Q: An arginine projects from a strand of the target, a bacterial FMN-binding domain-containing protein, offering both a positive charge and a long hydrocarbon stem. How does a nanobody meet that site?

The target sequence: MSWVRYTVPAAAILSAASPAYAVRYLSIEEAQKEAFPSATHFSEVQTGRVWKAEAAGKVVGFFVFDRVVGKHLFIDYAVALTPAGAVHKVEILEYRESYGGEIRSSSWLAQFAGKTSSSALKINGDIRNIAGATLSSTHVTEGVKRILAAYGNRLR

The starting nanobody: QLQLVESGGGLVQAGGSMRLSCAASGSISSTNAGWHRQAPGKQRELVAAILWDTIYYDDSVKGRFTISRDNTKNTVYLQMNSLKVEDTAVYYCARDEVRSGTATLYWGQGTQVTVSS

Predicted starting complex, target first:
Amino acid sequence: MSWVRYTVPAAAILSAASPAYAVRYLSIEEAQKEAFPSATHFSEVQTGRVWKAEAAGKVVGFFVFDRVVGKHLFIDYAVALTPAGAVHKVEILEYRESYGGEIRSSSWLAQFAGKTSSSALKINGDIRNIAGATLSSTHVTEGVKRILAAYGNRLR
Amino acid sequence: QLQLVESGGGLVQAGGSMRLSCAASGSISSTNAGWHRQAPGKQRELVAAILWDTIYYDDSVKGRFTISRDNTKNTVYLQMNSLKVEDTAVYYCARDEVRSGTATLYWGQGTQVTVSS
């Protein structure tokens, strides 16, 4: 049994096994509150993708939901940005494969704090690899780089 | 209620082409779409996806398959060229919706693609 959020249509009952090892750690709302515990309001800047976080009417940052592929299945993660567009926090929301979940390690994720659109964001450069999780760690790192290129200088 | 209706599967000879379609019957707030496949005895794997501004392909299908989306028809396509026997699988369309702090994946019923040698 899996609590993975795959919606299976009633007409498509297949013999395929649900991913027994998929784990949802955080909803988007939970991840937003972890990233910005002082925030009182989240409003969508881009529907289902980017939220502005505010505390007492002041912008405290931005929350970007994103998705990359590990080996075969999606990794749901988020990048919280400071008002200036640097990484505040990276959070793994849902991981769906049996290997590579070590990318949820807080010490590994903390490496992204302070990265900007000018940062290298390269495995075995400014971001250390995780043995046994190279595809997932590389793809999350590339995803963070794409988010910074797209939003790091655009959200004000 | 969102429903995904898949079409286009069937039998095709190796080297042939096939296009799968996935039409959504309701409103979808997310632009994300994907095609997964599952061969007998194997786990389901992502084949191709549109993830906002990024298009992903599995290495086994790069250069042969093309995912596309027609927003006016709310339909996602998978054009499959140069088909190989190992592409034989049930293919599933996936779309998601982000609502009330939750991302939910919706799946089609699956369509069989069989590639004969």

A: All structures and binding effects here are computed, not measured. Numbering runs sequentially along each chain, without an antibody scheme. That arginine, target Arg67, forms a salt bridge with binder Asp96 in CDR3 and lies against Leu51 and Trp52 in CDR2. The binder's framework covers target Val69, His72 and Phe74.

Q: The first round changes binder serine 29 to phenylalanine. What happens to the interaction?

A: It is predicted to hold, so the starting design remains the current lead. In CDR1, the ring rests on target Thr47, which serine only grazes, but the pose shifts and binder Val98 leaves target Ile28.

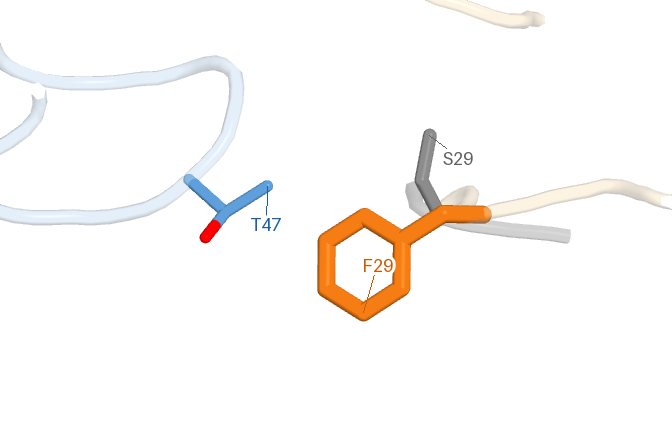
Serine 29 to phenylalanine near target Thr47, with the old side chain gray, the new one orange and target residues blue. Only one of the repeated predictions is pictured each time, with dashes for its possible hydrogen bonds; the discussion ignores those that don't recur across predictions.

Q: Take leucine 51 to histidine, threonine 54 to serine, valine 98 to leucine and tyrosine 106 to asparagine. Improvement or regression?

A: A large predicted regression. Binder His51 hydrogen-bonds to target Asp66 and Arg67 but gives up Phe74. In CDR3, Leu98 keeps only Gly48 of valine's target patch, losing Ile28, Trp51 and Phe65. Binder Gly101 also loses its backbone hydrogen bonds to target Ile28 and Glu29.

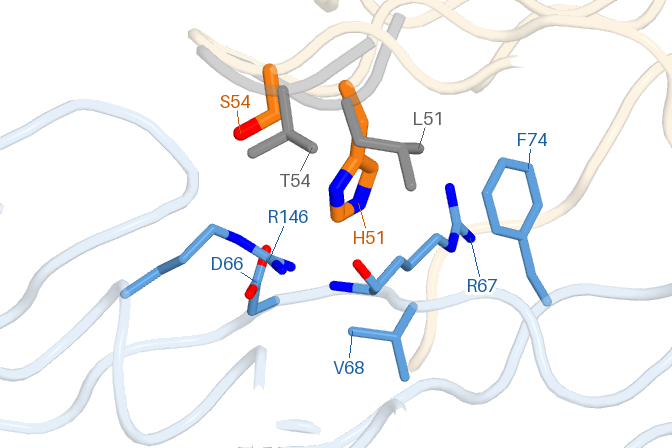
Leucine 51 to histidine and threonine 54 to serine, with target Asp66, Arg67, Phe74 and Arg146.

Q: Asparagine 32 to phenylalanine, serine 100 to glycine and leucine 105 to isoleucine: better, worse or tied?

A: Worse, as modelled. Binder Phe32 and Ile105 settle against target Arg67, which their predecessors only brush, and the pose shifts. The added contacts don't explain the decline.

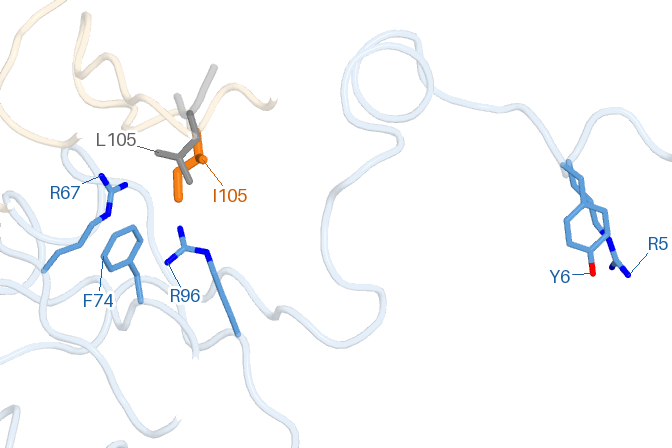
Leucine 105 to isoleucine, with target Arg67, Phe74 and Arg96.

Q: How does tyrosine 56 to phenylalanine affect recognition?

A: Predicted recognition is about the same. Without its hydroxyl, this CDR2 ring slips off target Val69 in a shifted pose, suggesting that contact matters little here.

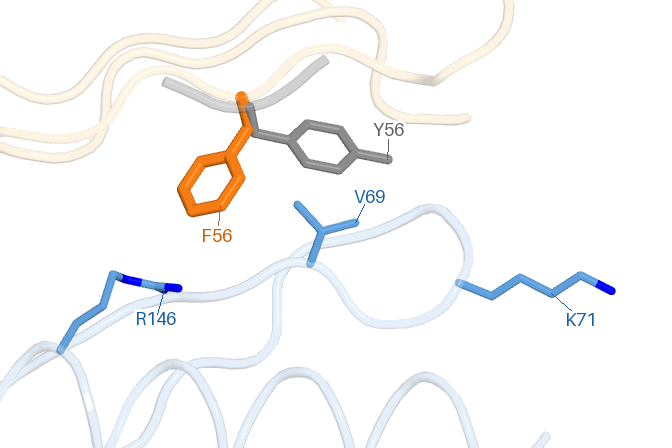
Tyrosine 56 to phenylalanine, with target Val69, Lys71 and Arg146.

Q: What about affinity with serine 29 to glutamate, alanine 49 to valine, tryptophan 52 to tyrosine and threonine 54 to serine?

A: Far poorer predicted affinity, and no reliable placement. In the current lead, Ala49 meets target Phe74, and Trp52 spans target Arg49, Phe65, Asp66 and Arg67. Disturbing either fit could be responsible.

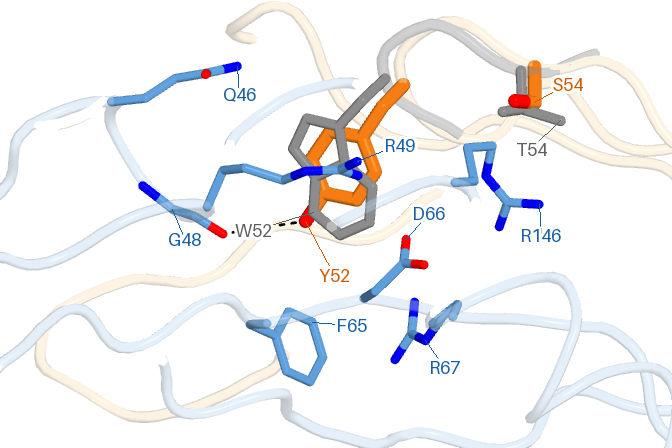
Tryptophan 52 to tyrosine and threonine 54 to serine, with target Arg49, Phe65, Arg67 and Arg146.

Q: What do leucine 51 to glutamine, tryptophan 52 to glutamate, alanine 103 to aspartate and leucine 105 to aspartate do to the interaction?

A: They are predicted to loosen it greatly, leaving the pose uncertain. Polar groups replace side chains that cover target Phe65 and Phe74, plausibly a poor match for those rings.

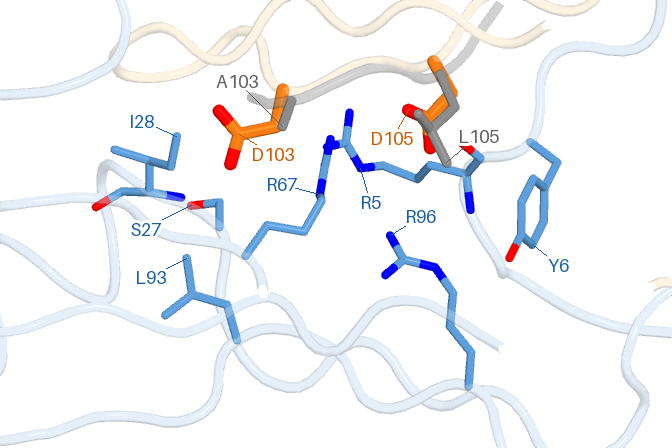
Leucine 105 to aspartate and alanine 103 to aspartate, overlaid on the earlier pose, with target Ile28, Arg67 and Arg96.

Q: Is leucine 105 to aspartate alone an improvement or a regression?

A: A predicted improvement, and it becomes the current lead. Where leucine hardly reaches target Arg67 and Arg96, this CDR3 carboxylate forms salt bridges with both. The previous round evidently masks a useful substitution.

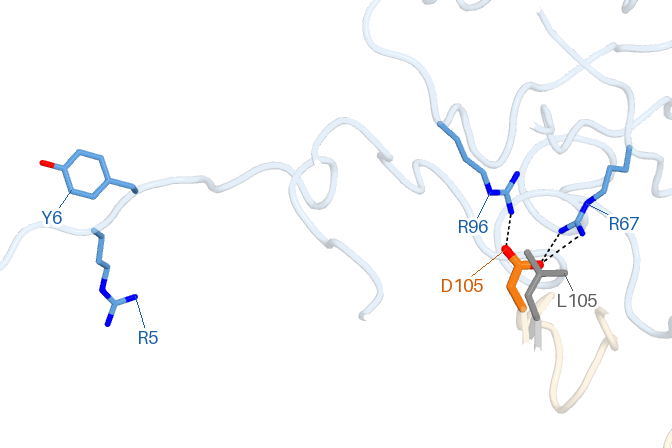
Leucine 105 to aspartate, with target Arg67 and Arg96.

Q: On that background, is serine 29 to phenylalanine better, worse or tied?

A: Far worse, by prediction. The ring again finds target Thr47, but as the pose shifts, binder Glu45 loses its packing against target His72, and binder Asp96 against target Arg67. A neutral substitution can turn costly in another background.

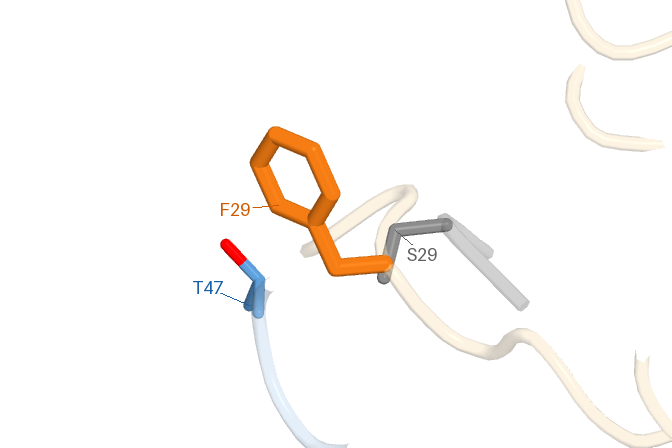
Serine 29 to phenylalanine, beside target Thr47.

Q: How does recognition fare with tryptophan 52 to alanine, glycine 101 to methionine, threonine 102 to glutamine and aspartate 105 to isoleucine?

A: It is badly compromised in the prediction. Binder Ala52 keeps none of tryptophan's contacts, and Ile105 trades salt bridges for nonpolar contact. Binder Met101 lies against target Ile28, Glu29, Gln32 and Trp51, but without glycine's backbone hydrogen bonds.

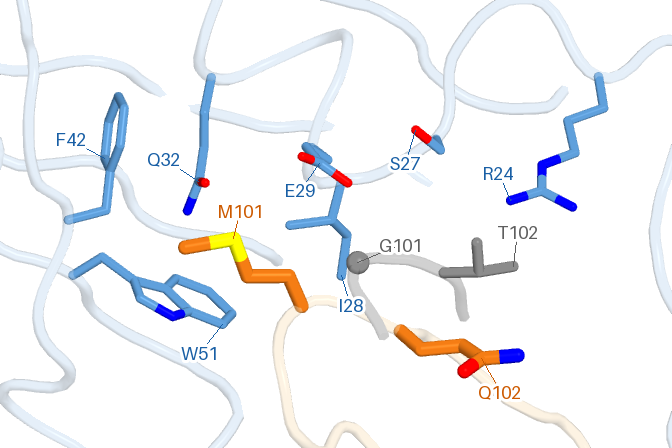
Glycine 101 to methionine and threonine 102 to glutamine, with target Arg24, Ile28, Glu29 and Trp51.

Q: How does affinity compare after aspartate 96 to glycine, threonine 102 to glutamine and aspartate 105 to isoleucine?

A: Predicted affinity is better, and all three pass into the current lead. The salt bridges from binder positions 96 and 105 go, while Ile105 nestles against target Arg67 and Phe74. Binder Gln102 makes only glancing contact. In the shifted pose, binder Asn32 hydrogen-bonds to target Arg67, and binder Leu51 reaches target Val68. No single substitution can claim the gain.

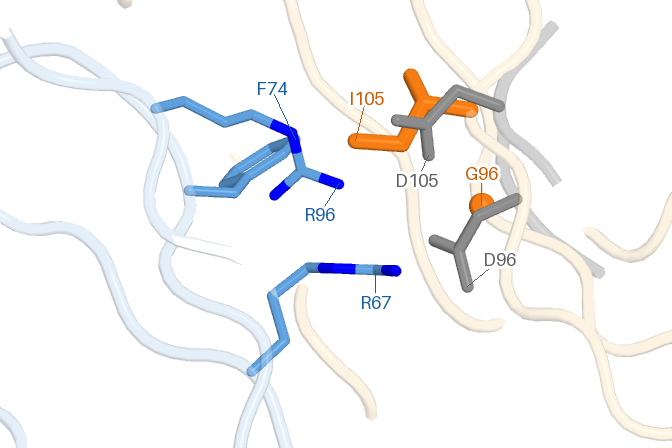
Aspartate 105 to isoleucine and aspartate 96 to glycine, with target Arg67, Phe74 and Arg96.

Q: What happens to the interaction with tryptophan 52 to serine, threonine 54 to tryptophan, serine 100 to arginine and glutamine 102 to threonine?

A: The modelled interaction loosens sharply. Binder Trp54 takes over the patch that position 52 vacates, but in a different pose, and threonine's hydrogen bond to target Arg146 is gone. Apparently it matters where the ring comes from.

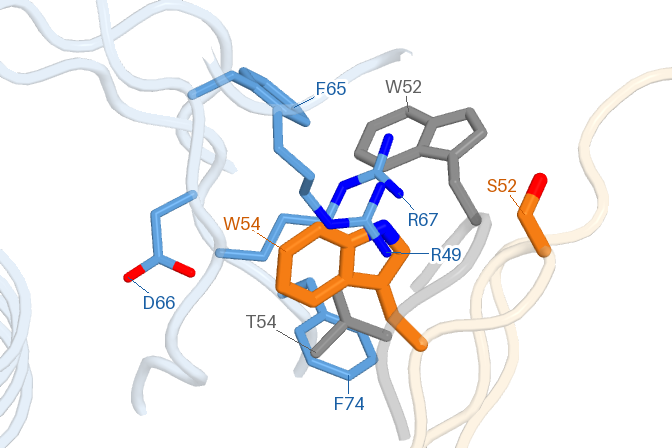
Threonine 54 to tryptophan and tryptophan 52 to serine, with the old binder overlaid on the new pose, near target Arg49, Phe65 and Arg67.

Q: Tryptophan 52 to phenylalanine alone: improvement or regression?

A: A large predicted regression, with no dependable pose. In this background, the smaller ring may cover too little of target Arg49, Phe65, Asp66 and Arg67.

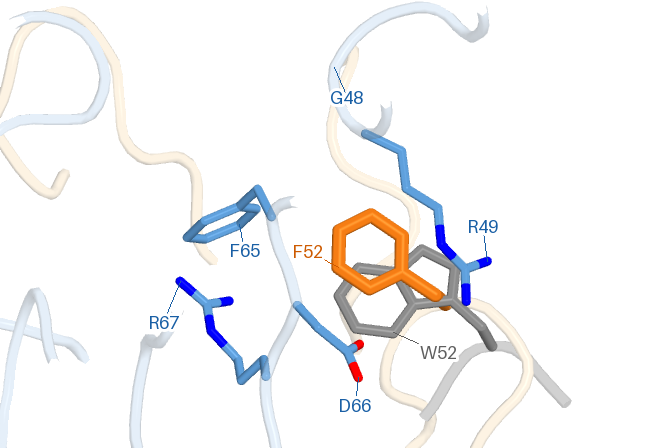
Tryptophan 52 to phenylalanine, with target Arg49, Phe65, Asp66 and Arg67.

Q: And tryptophan 52 to phenylalanine with serine 29 to phenylalanine and threonine 31 to asparagine: better, worse or tied?

A: Far worse, as computed, and again without a trustworthy placement. Neither CDR1 position steadily touches the target in the current lead, and changing them brings no rescue.

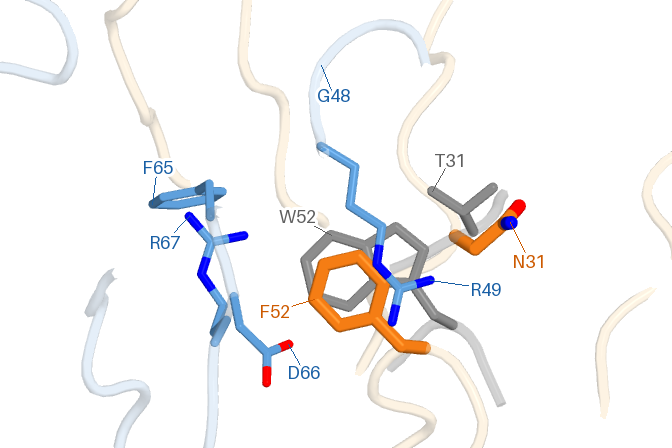
Tryptophan 52 to phenylalanine and threonine 31 to asparagine, with target Arg49, Phe65 and Arg67.

Q: What becomes of recognition with tryptophan 52 to aspartate, tyrosine 56 to glutamate, glutamine 102 to tyrosine and isoleucine 105 to serine?

A: It is predicted to suffer severely, and the pose is unresolved. The binder gives up Trp52, Ile105 and Tyr56, which in the current lead lies on target Val68 and Val69 and hydrogen-bonds to Arg146. Negative charge seems no substitute for that packing, even among arginines.

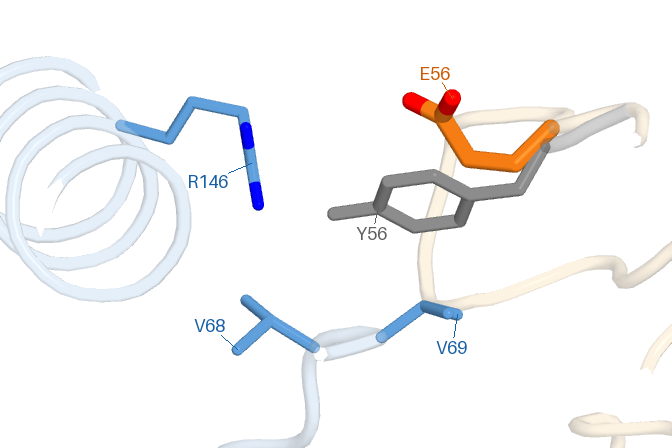
Tyrosine 56 to glutamate, overlaid on the earlier pose, with target Val68, Val69 and Arg146.

Q: Where does affinity go with threonine 54 to isoleucine, tyrosine 56 to phenylalanine, glycine 96 to histidine and isoleucine 105 to leucine?

A: Expected affinity is much poorer. Both CDR2 substitutions remove hydroxyls, and the hydrogen bonds to target Arg146 disappear. Binder His96 leans on target Arg67, but binder Asn32 loses its bond there, and Leu105 only skims the surface that isoleucine covers.

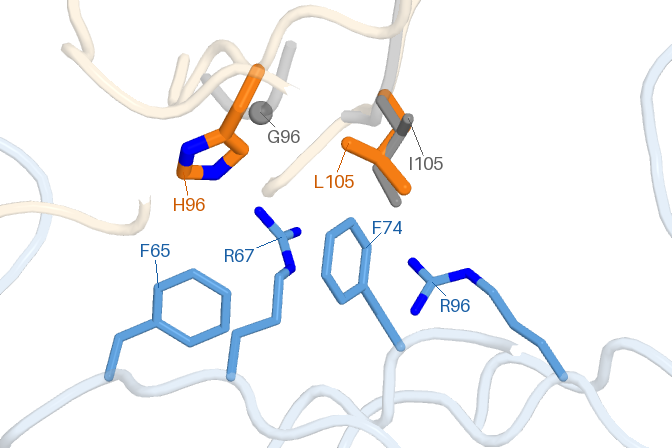
Isoleucine 105 to leucine and glycine 96 to histidine, with target Phe65, Arg67, Phe74 and Arg96.

Q: What does glycine 96 to leucine do to the interaction?

A: It is predicted to loosen it. Leucine gains contact with target Arg67, but the pose shifts and binder Ile105 loses its own. The two may compete for the arginine's stem.

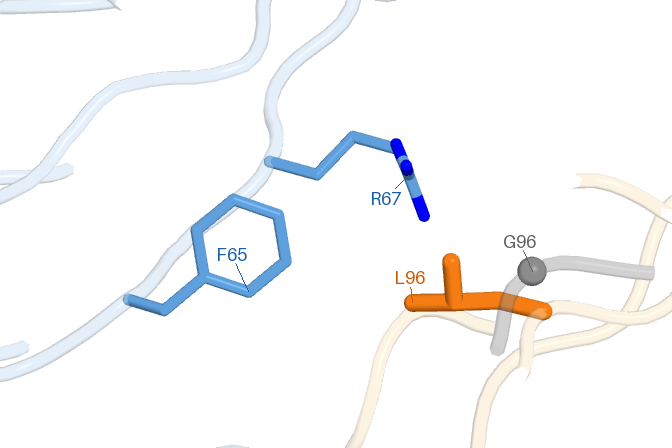
Glycine 96 to leucine, with target Phe65 and Arg67.

Q: Glycine 96 to aspartate, valine 98 to isoleucine, glutamine 102 to asparagine and isoleucine 105 to leucine: improvement or regression?

A: A computed regression. Binder Asp96 restores the salt bridge to target Arg67, and Asn102 hydrogen-bonds to target Arg24. However, binder Ile98 loses target Ile28 and Trp51, while binder Leu105 and Asn32 let go of Arg67. Those losses may outweigh the gains.

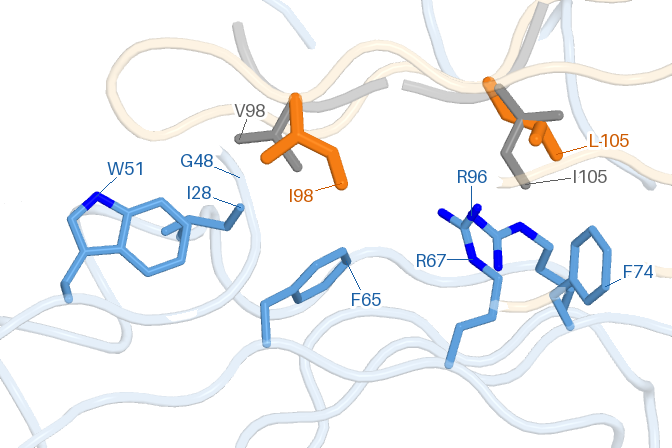
Valine 98 to isoleucine and isoleucine 105 to leucine, with target Ile28, Trp51, Phe65, Arg67 and Phe74.

Q: Tryptophan 52 to phenylalanine, glycine 96 to leucine, serine 100 to glycine and isoleucine 105 to aspartate: better, worse or tied?

A: Better, by prediction, making this the current lead. Binder Phe52 keeps target Arg49, Phe65 and Asp66 but releases Arg67. Binder Leu96 lies along that arginine, while Asp105 bridges to it and to target Arg96. Binder Gly100, like serine, merely brushes target Glu29.

The shifted pose gives binder Asp53 a salt bridge to target Arg49, though near the like charge of target Asp66, and costs the binder its Asn32 hydrogen bond and some framework packing. Phe52 and Leu96 each hurt alone, so the gain seems to depend on the combination, perhaps with leucine taking the arginine's stem and aspartate its charge.

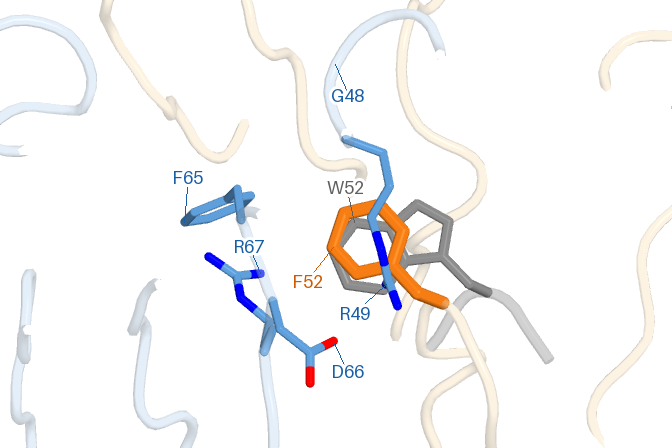
Tryptophan 52 to phenylalanine, with target Arg49, Phe65, Asp66 and Arg67.

Q: Which design comes out best overall?

A: That one, with a confidently modelled interface and far better predicted binding than the start. It carries tryptophan 52 to phenylalanine, aspartate 96 to leucine, serine 100 to glycine, threonine 102 to glutamine and leucine 105 to aspartate.

Its sequence: QLQLVESGGGLVQAGGSMRLSCAASGSISSTNAGWHRQAPGKQRELVAAILFDTIYYDDSVKGRFTISRDNTKNTVYLQMNSLKVEDTAVYYCARLEVRGGQATDYWGQGTQVTVSS

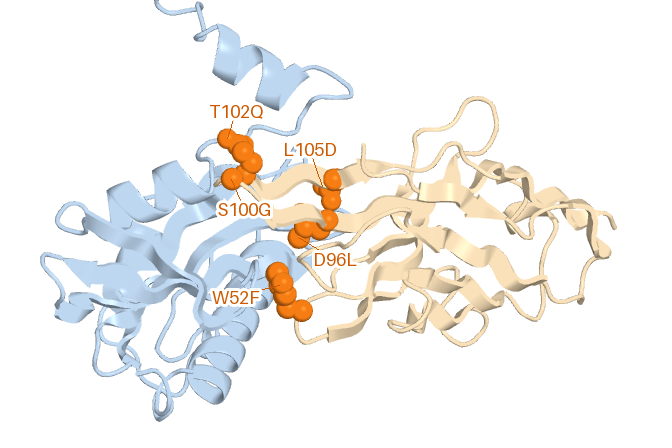
The whole complex, with the target pale blue, the binder pale orange and side chains that differ from the start as orange spheres.

Q: So what does this target want from a binder?

A: The predictions favor surrounding target Arg67, with binder Leu96 alongside it and Asp105 pairing with it and target Arg96. They favor an aromatic at binder position 52 over target Phe65: tryptophan, or phenylalanine in the final combination. Every lead keeps binder Val98 against target Ile28 and Trp51, the binder's Gly101 backbone bonded to target Ile28 and Glu29, and nonpolar binder Leu46, Ala49 and Leu51 around target Phe74.

They disfavor variants with small or acidic residues at binder position 52, polar ones at 51 or larger ones at 98, though those substitutions appear only in groups. Because effects change with the background, binder positions 52, 96 and 105 are best chosen together.